Side-chain swaps in a minibinder against a PsbP domain protein

The starting design is a 64-residue minibinder that lies along a strand of its target, a PsbP C-terminal domain-containing protein from unclassified Elusimicrobiota. All structures and binding effects here are computed, not measured.

The target sequence, possibly one domain of the protein: MRNSLLAAALLWTAATAGWAAPKEFPMPTRSESVSELFRCVVPEDWRSEAKPAPDRGIRYTDESMAIEVIRYGLKDSKYPTPERFLESLRTGGVKLDKAGAVLVSGQDGMSYRRQYKIGGGDGPVGRTEWIFEEYVVLPQKGSFWVLKFESPSPVHQSEPEGADLWRRFLKGFRLG

The starting binder: LSAKHVRPLSPEEKEWLRRQPVTVYPQDDGYFVVVIDDDPPLRYVLTPEQFREVFGGRELRIVR

In silico complex, binder last:
């Protein structure tokens, strides 16, 4: 595995020079490169997980927030078109709001938002977990990409760390 | 869909759920998404076993 050692070595040499993260933005981050498919930048301490089949994607998470990069529209994909994917988000009684265009990897993507509460564990009252989700759909020739943000607070609220995190991820995301 | 959202249910939650008007969305993977109308909607993700335990024998609105 040729390139893993170079990435680790670069992180190692940077660790002594300025590894104490600044108190200001940006937060400490790491670069991710997934073959010839995409590159992105995520918080340093987030872990990555492959999405279970049949999804072709990666989930980056710190247990509270998550970012997912998923490809659909291929022959064996669960969703052959963006329209079929978006319809799947409207099931379960959840409204899907179209939030507008967003520039990602030099092209226009389309942003959608939804929110809901999850009950259980400590009971539905006073112990529910709020889930806010934003999805950016990036059409490609022969496929499409979905970038998903999941957070316990709405991205459009005044929660600066969540909003900055997602904005910076989208700015740093590259296909190819 | 989201097995990670399956949570244990206390006896109090089960009894409360039994009394609620719900809409049930069976999932392709066998789980059940049970929705209570709220703003935003309140969802429970149930295993087949939990679903039978809470809602067995009740007439339900089911949306596929």
């Amino acid at each position: 595995m040729r390139n893993s050692l170079l990435a680790a070595a670069l992180l190692w040499t940077a660790a002594t020079a300025g590894w104490a993260a600044p108190k200001e933005f940006p937060m400490p981050t790491r670069s991710e490169s997934v073959s010839e498919l995409f590159r992105c930048v995520v918080p340093e301490d987030w872990r990555s997980e492959a999405k279970p089949a049949p999804d072709r994607g990666i989930r980056y998470t710190d247990e509270s927030m998550a970012i997912e990069v998923i490809r659909y529209g291929l022959k064996d994909s669960k969703y052959p078109t963006p329209e079929r994917f978006l319809e799947s988000l409207r099931t379960g009684g959840v409204k899907l709001d179209k939030a507008g265009a967003v520039l990602v990897s030099g092209q226009d993507g389309m942003s959608y938002r939804r929110q809901y509460k999850i009950g259980g564990g400590d009971g539905p009252v006073g112990r529910t977990e709020w889930i806010f989700e934003e999805y950016v759909v990036l059409p490609q020739k022969g496929s499409f990409w979905v970038l998903k943000f999941e957070s316990p607070s709405p991205v459009h609220q005044s929660e600066p760390e969540g909003a900055d995190l997602w904005r910076r991820f989208l700015k740093g995301f590259r296909l190819g | 869909l989201s097995a990670k959202h399956v949570r244990p249910l206390s006896p109090e939650e089960k009894e409360w759920l039994r009394r609620q008007p719900v809409t049930v969305y069976p999932q392709d993977d066998g789980y059940f998404v049970v929705v209570i109308d709220d703003d935003p909607p309140l969802r429970y993700v149930l295993t087949p076993e939990q679903f039978r335990e809470v809602f067995g024998g009740r007439e339900l609105r089911i949306v596929r």

Binder P41 and R43, just before and within the third strand, pair their backbones with target K117 and G119. Binder R7, P8 and E13 meet the glycine-rich loop that follows, while binder Y25 and V35 rest on target G92. Each variant makes swaps in the reference, the best binder so far, and is compared with it.

K4R, in the binder's opening loop, is predicted to be tolerated. Lysine forms a salt bridge with target E150 but sits near the like charge of target R59. Arginine touches R59, keeping that unfavorable pairing without the bridge. The reference stays.

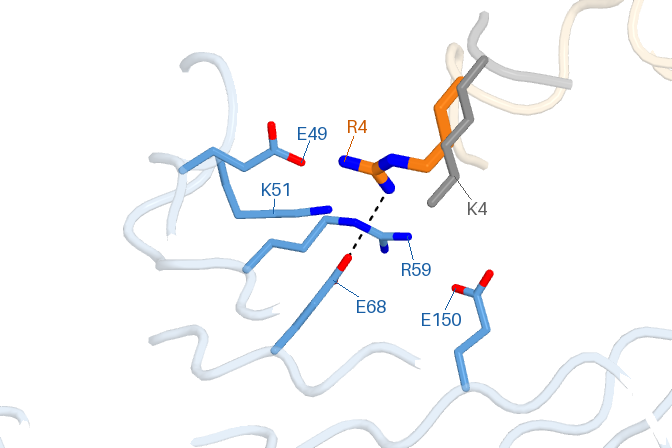
K4R near target R59 and E150, with the old side chain gray, the new one orange and target residues blue. Here and below, any dashes link polar atoms that lie close in one sampled model; the text counts only contacts that most of the models share.

L1M, at the binder's N-terminus, leaves predicted binding about the same. Leucine has no lasting target contact, and methionine only grazes target K78, so the swap seems to add little and is not kept.

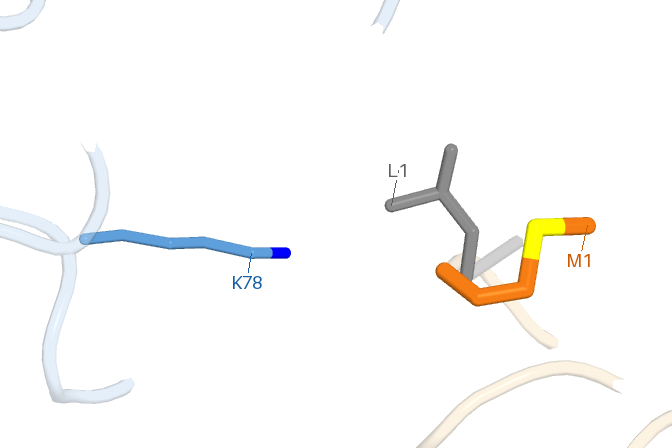
L1M beside target K78.

P41V with R43K is predicted to strengthen binding. Both positions keep their backbone pairing. Valine leans on target K117, where proline touched target V94. Lysine stays against target Y116, gains a hydrogen bond to the target G92 backbone and avoids arginine's close approach to target R114. Less charge repulsion may help, though neither swap can be credited alone. This variant becomes the reference.

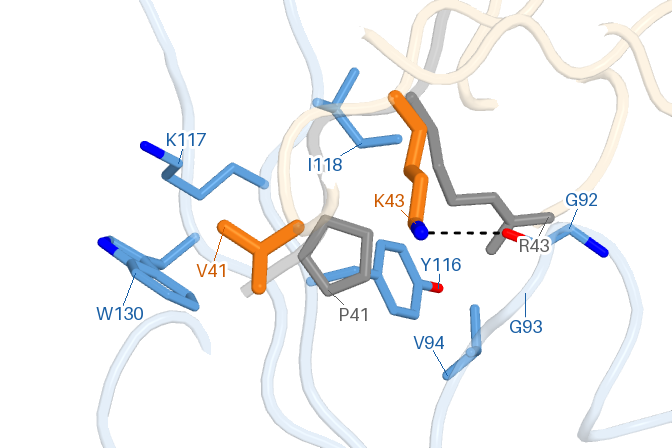
P41V and R43K among target G92, V94, Y116 and K117.

R7M with L42E is predicted to be severely damaging. In the opening loop, binder R7 lies along target I118, G120 and G121 and forms a salt bridge with target E129. In the third strand, binder L42 touches target K117 and T128. The variant cannot be placed reliably, perhaps because it removes the bridge while putting charge into a packing position.

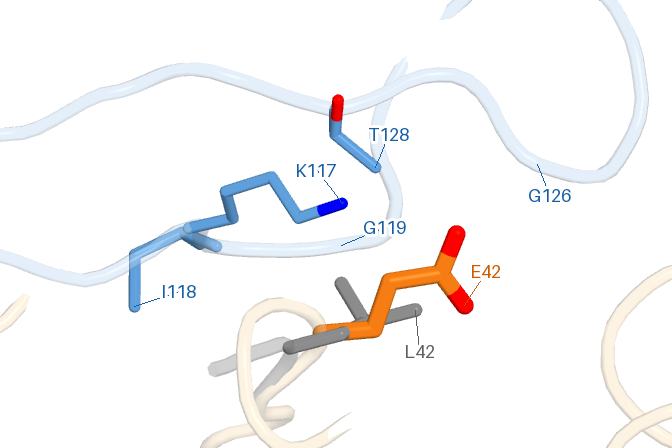
L42E laid onto the reference pose, near target K117 and T128.

R7Q with L42P is predicted to bind far worse. Glutamine only skims the target, with no bridge to target E129, and proline moves to target G119 and G121. Binder P8 and E13 lose their hydrogen bonds to the target loop. Proline lacks a backbone NH and may distort the strand, compounding the loss of arginine.

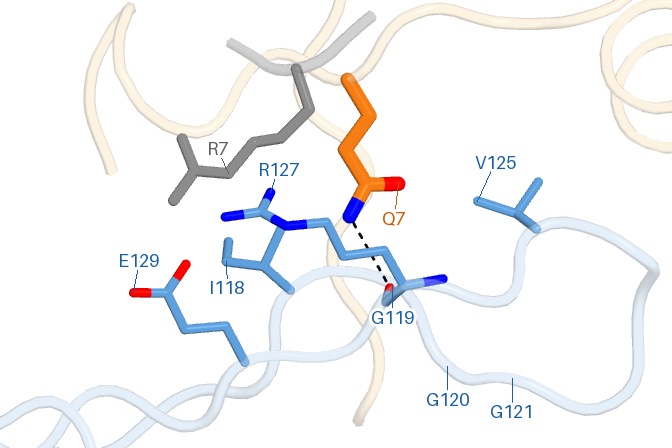
R7Q near target I118, G119, R127 and E129.

Together, V41E and L42S are predicted to destabilize the complex greatly. Glutamate keeps the backbone bond to target K117 and serine finds the target G121 backbone, but neither packs against K117 as before. Binder P8 and E13 again lose their loop hydrogen bonds. Polar groups appear to be poor substitutes for this nonpolar pair.

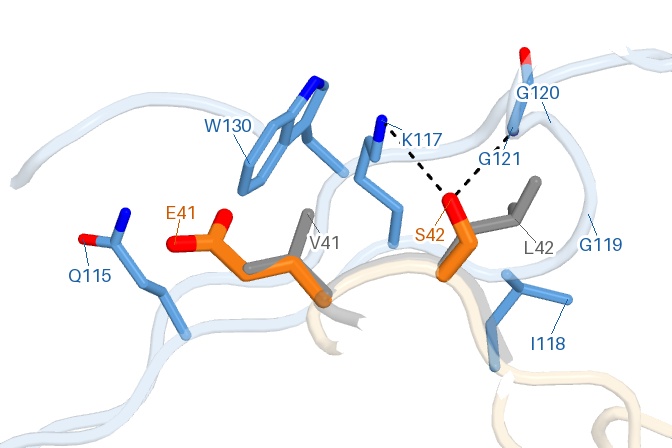
V41E and L42S near target K117, G121 and W130.

L1M with P8E is predicted to weaken binding sharply. In the reference, binder L1 contacts target Y116, and binder P8, in the same loop, pairs its backbone with target G121. No dependable pose emerges for the variant. Since L1M is tolerated in the starting design, suspicion falls on the new negative charge, though P8E is not tested alone.

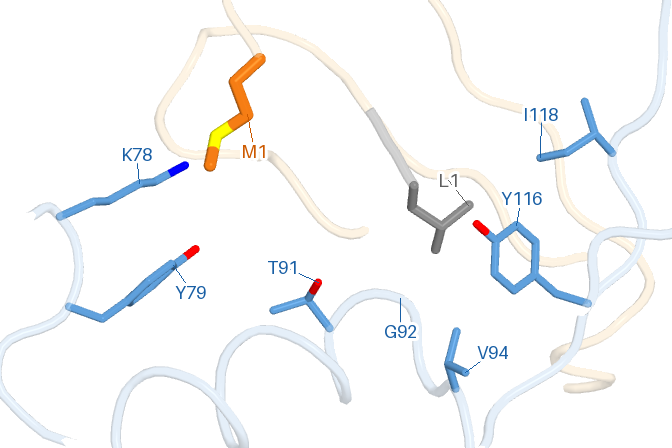
L1M laid onto the reference pose, near target T91, V94 and Y116.

K43S, in the third strand, is predicted to be highly damaging. Lysine lies against target Y116 and reaches the target G92 backbone, whereas the serine variant has no convincing placement. Serine could still make backbone bonds, so the likely loss is the long side chain shared by lysine and the original arginine.

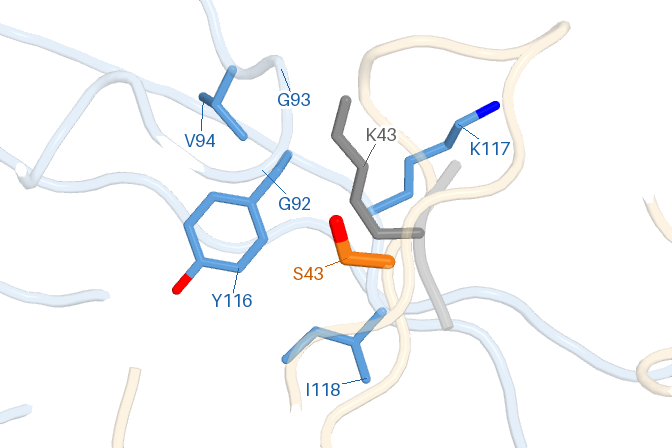
K43S near target G92, Y116 and K117.

L1F with K4S is predicted to be advantageous. Where leucine contacted target Y116, phenylalanine spreads across target T91, V94 and Y116. Serine gives up the bridge to target E150 but removes a positive charge near target R59 and K148. Binder Q27 also gains a hydrogen bond to T91. Broader packing and reduced repulsion could both contribute, and both swaps enter the reference.

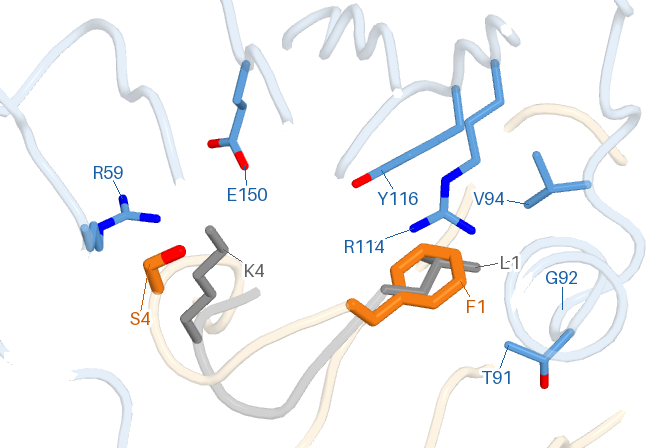
L1F and K4S among target R59, T91, V94, Y116 and E150.

The variant carrying F1H and R64H is predicted to bind much worse. Binder H1 leaves the target T91, V94 and Y116 patch and merely brushes target K51, while binder Q27 and K43 lose their bonds to target T91 and G92. The binder's C-terminal position 64 has no steady contact either way, so the more polar ring at position 1 is the likelier cause.

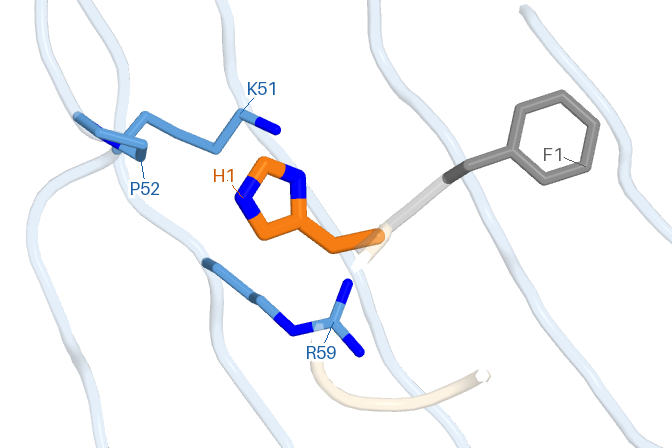
F1H with the old binder laid onto the new pose, near target K51, P52 and R59.

V35M with Y44S is predicted to destabilize the complex severely. Binder V35, in the second strand, rests on target G92, and binder Y44, in the third, covers target G119. Glycines leave backbone exposed for close packing, which a longer methionine or a small serine may fit poorly. Without a trustworthy pose, this remains a guess.

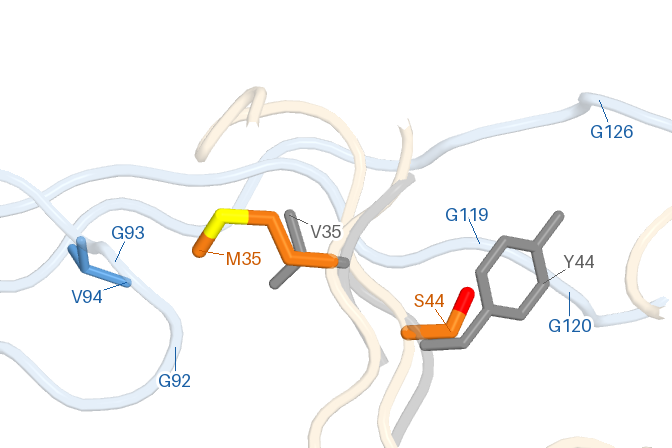
V35M and Y44S laid onto the reference pose, near target G92 and G119.

L9Q, in the loop before the first helix, is predicted to weaken binding greatly. Leucine hardly reaches target G120, so its contacts do not explain why the variant has no reliable placement. It may instead support the binder loop carrying R7 and P8.

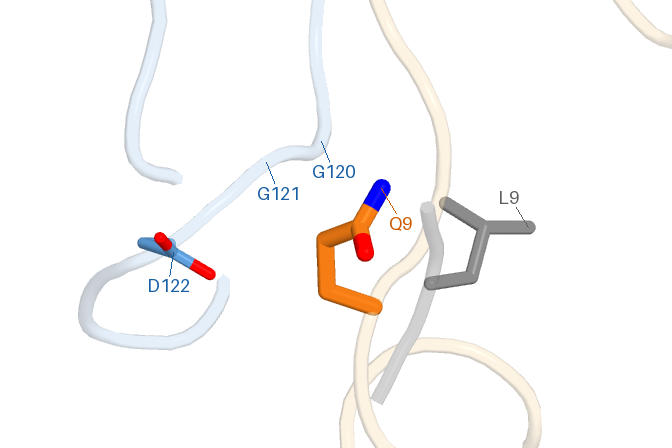
L9Q laid onto the reference pose, near target G120, G121 and D122.

Y25M with R64A is predicted to be very damaging. Binder Y25, in the first strand, lies on target G92, while binder R64 has no regular partner on the target. The variant's position is uncertain. Losing a flat ring against glycine is a plausible cause, but the swaps are not separated.

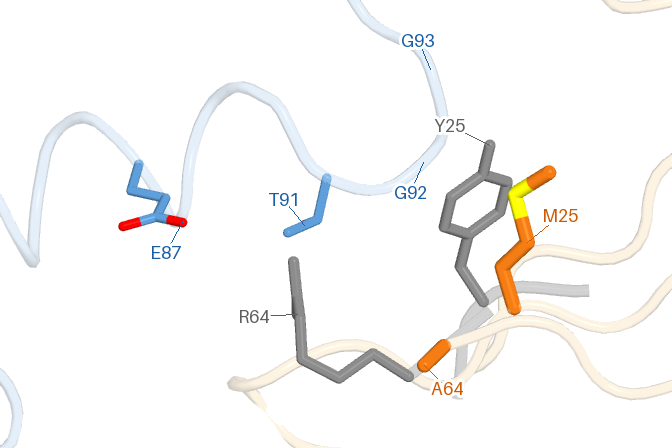
Y25M and R64A, with target T91, G92 and G93.

R7S is predicted to bind far worse. Serine can reproduce neither arginine's reach along target I118, G120 and G121 nor its bridge to target E129, and the variant finds no clear pose. This single swap shows that R7 matters to the prediction in its own right, probably through both length and charge.

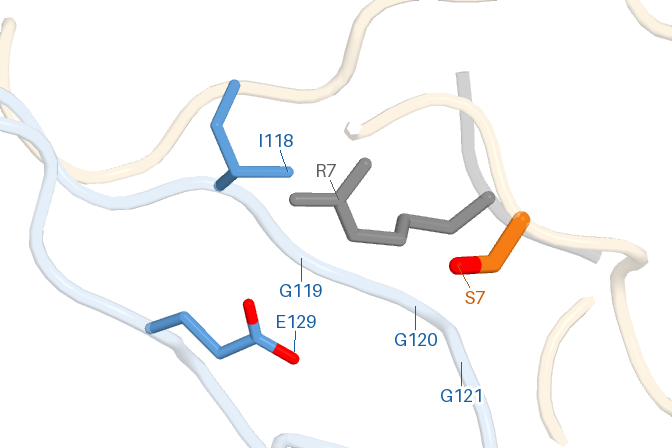
R7S laid onto the reference pose, near target I118, G120, G121 and E129.

Combining L9P and V41I is predicted to destabilize the complex substantially. In this reference, binder V41 fits against target Y116, K117 and W130. Isoleucine might crowd that site, but the variant cannot be positioned with confidence, and L9Q suggests that losing the leucine could be enough.

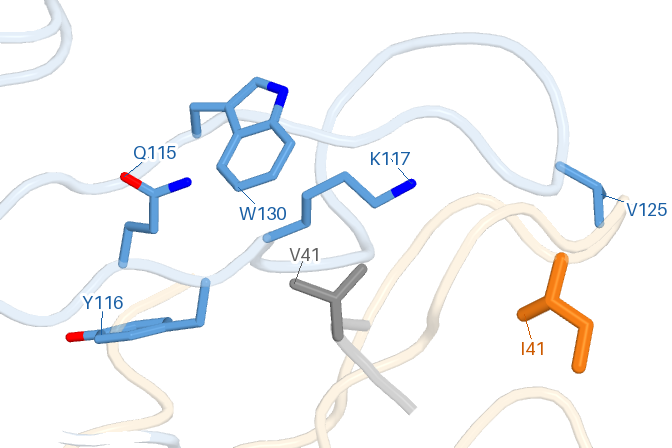
V41I laid onto the reference pose, near target Y116, K117 and W130.

P8Q is predicted to be tolerated, with no gain to carry forward. Glutamine loses proline's packing against target G121 but keeps the backbone hydrogen bond. The ring therefore seems dispensable, although the variant containing P8E cautions against assuming that any side chain will do.

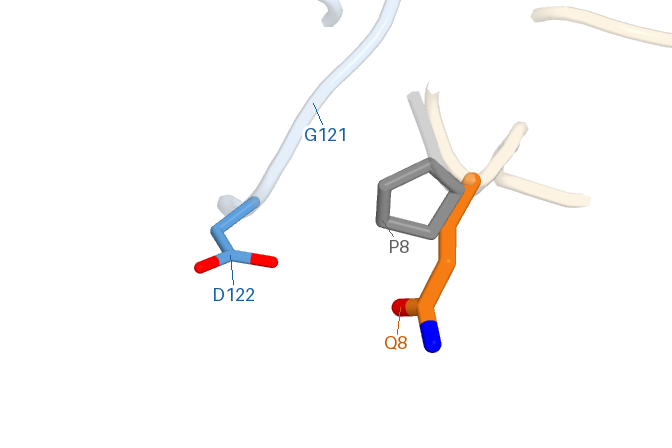
P8Q beside target G121 and D122.

L42I is predicted to stabilize the complex. Isoleucine touches target K117 and T128 just as leucine does, while binder H5 loses its packing on target Y116 and binder D39 its bridge to K117. These contacts do not explain the gain. Isoleucine branches next to the backbone and generally favors strands, so it may steady the pairing. This variant becomes the reference.

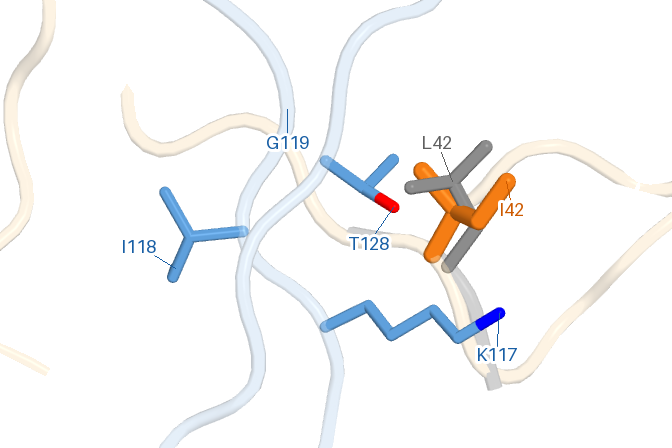
L42I near target K117 and T128.

V45A, further along the third strand, is predicted to be strongly damaging. Valine only grazes target I118, and alanine has no steady contact, yet the pose shifts. Binder F1 moves from target T91 and V94 to I118, and binder H5 loses a hydrogen bond to target Y116. Valine may help hold the binder in shape.

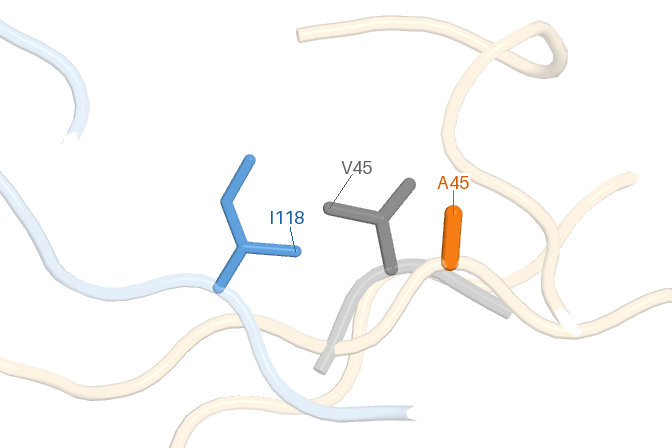
V45A beside target I118.

W16F with Q27H is predicted to bind worse. In the first helix, phenylalanine retains tryptophan's contact with target V125. In the first strand, histidine touches target T91 without glutamine's hydrogen bond. Binder D28 and D29 gain polar contacts with target Y79 and K78, apparently too little to offset the smaller ring or the lost bond. The reference stays.

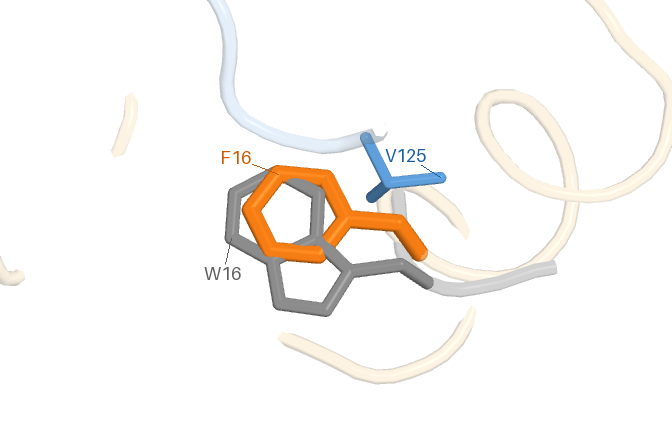
W16F beside target V125.

The best design carries L1F, K4S, P41V, L42I and R43K. Its modelled interface is confident, and it is predicted to bind far better than the start.

Its sequence: FSASHVRPLSPEEKEWLRRQPVTVYPQDDGYFVVVIDDDPVIKYVLTPEQFREVFGGRELRIVR

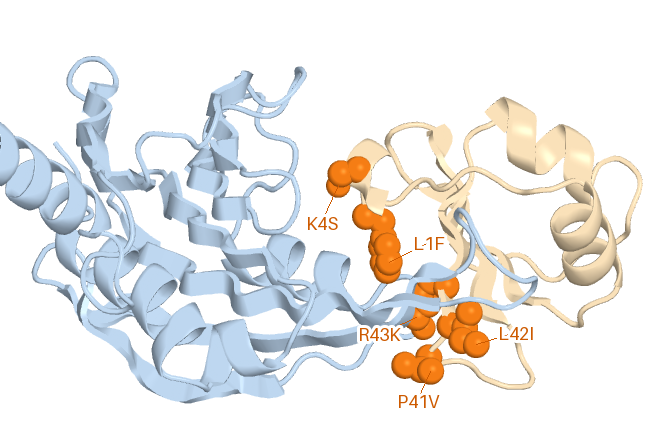
The final complex, with the target pale blue, the binder pale orange and side chains that differ from the start as orange spheres.

The predictions favor a binder whose positions 41 to 44 lie along the target strand, pairing backbones with target K117 and G119. The preferred side chains are compact valine at 41, nonpolar, branched isoleucine at 42, and lysine at 43, long enough to cross target Y116 and reach target G92. The binder's opening loop does best with arginine at 7 for target E129 and a nonpolar aromatic ring at 1 for target T91, V94 and Y116, accompanied by a small, neutral residue at 4 near target R59.

Around these, the favored design keeps binder Y25, V35 and Y44 against target glycines, binder W16 on target V125, and hydrogen bonds from binder H5 to target Y116 and E150 and from binder Q27 to target T91. The predictions discourage replacing R7, cutting position 43 down to serine, or disturbing L9 and V45, which matter despite scant target contact. Less certainly, because the evidence comes from paired swaps, they also disfavor polar residues at binder positions 41 and 42, proline at 42, histidine at 1 and a negative charge at 8.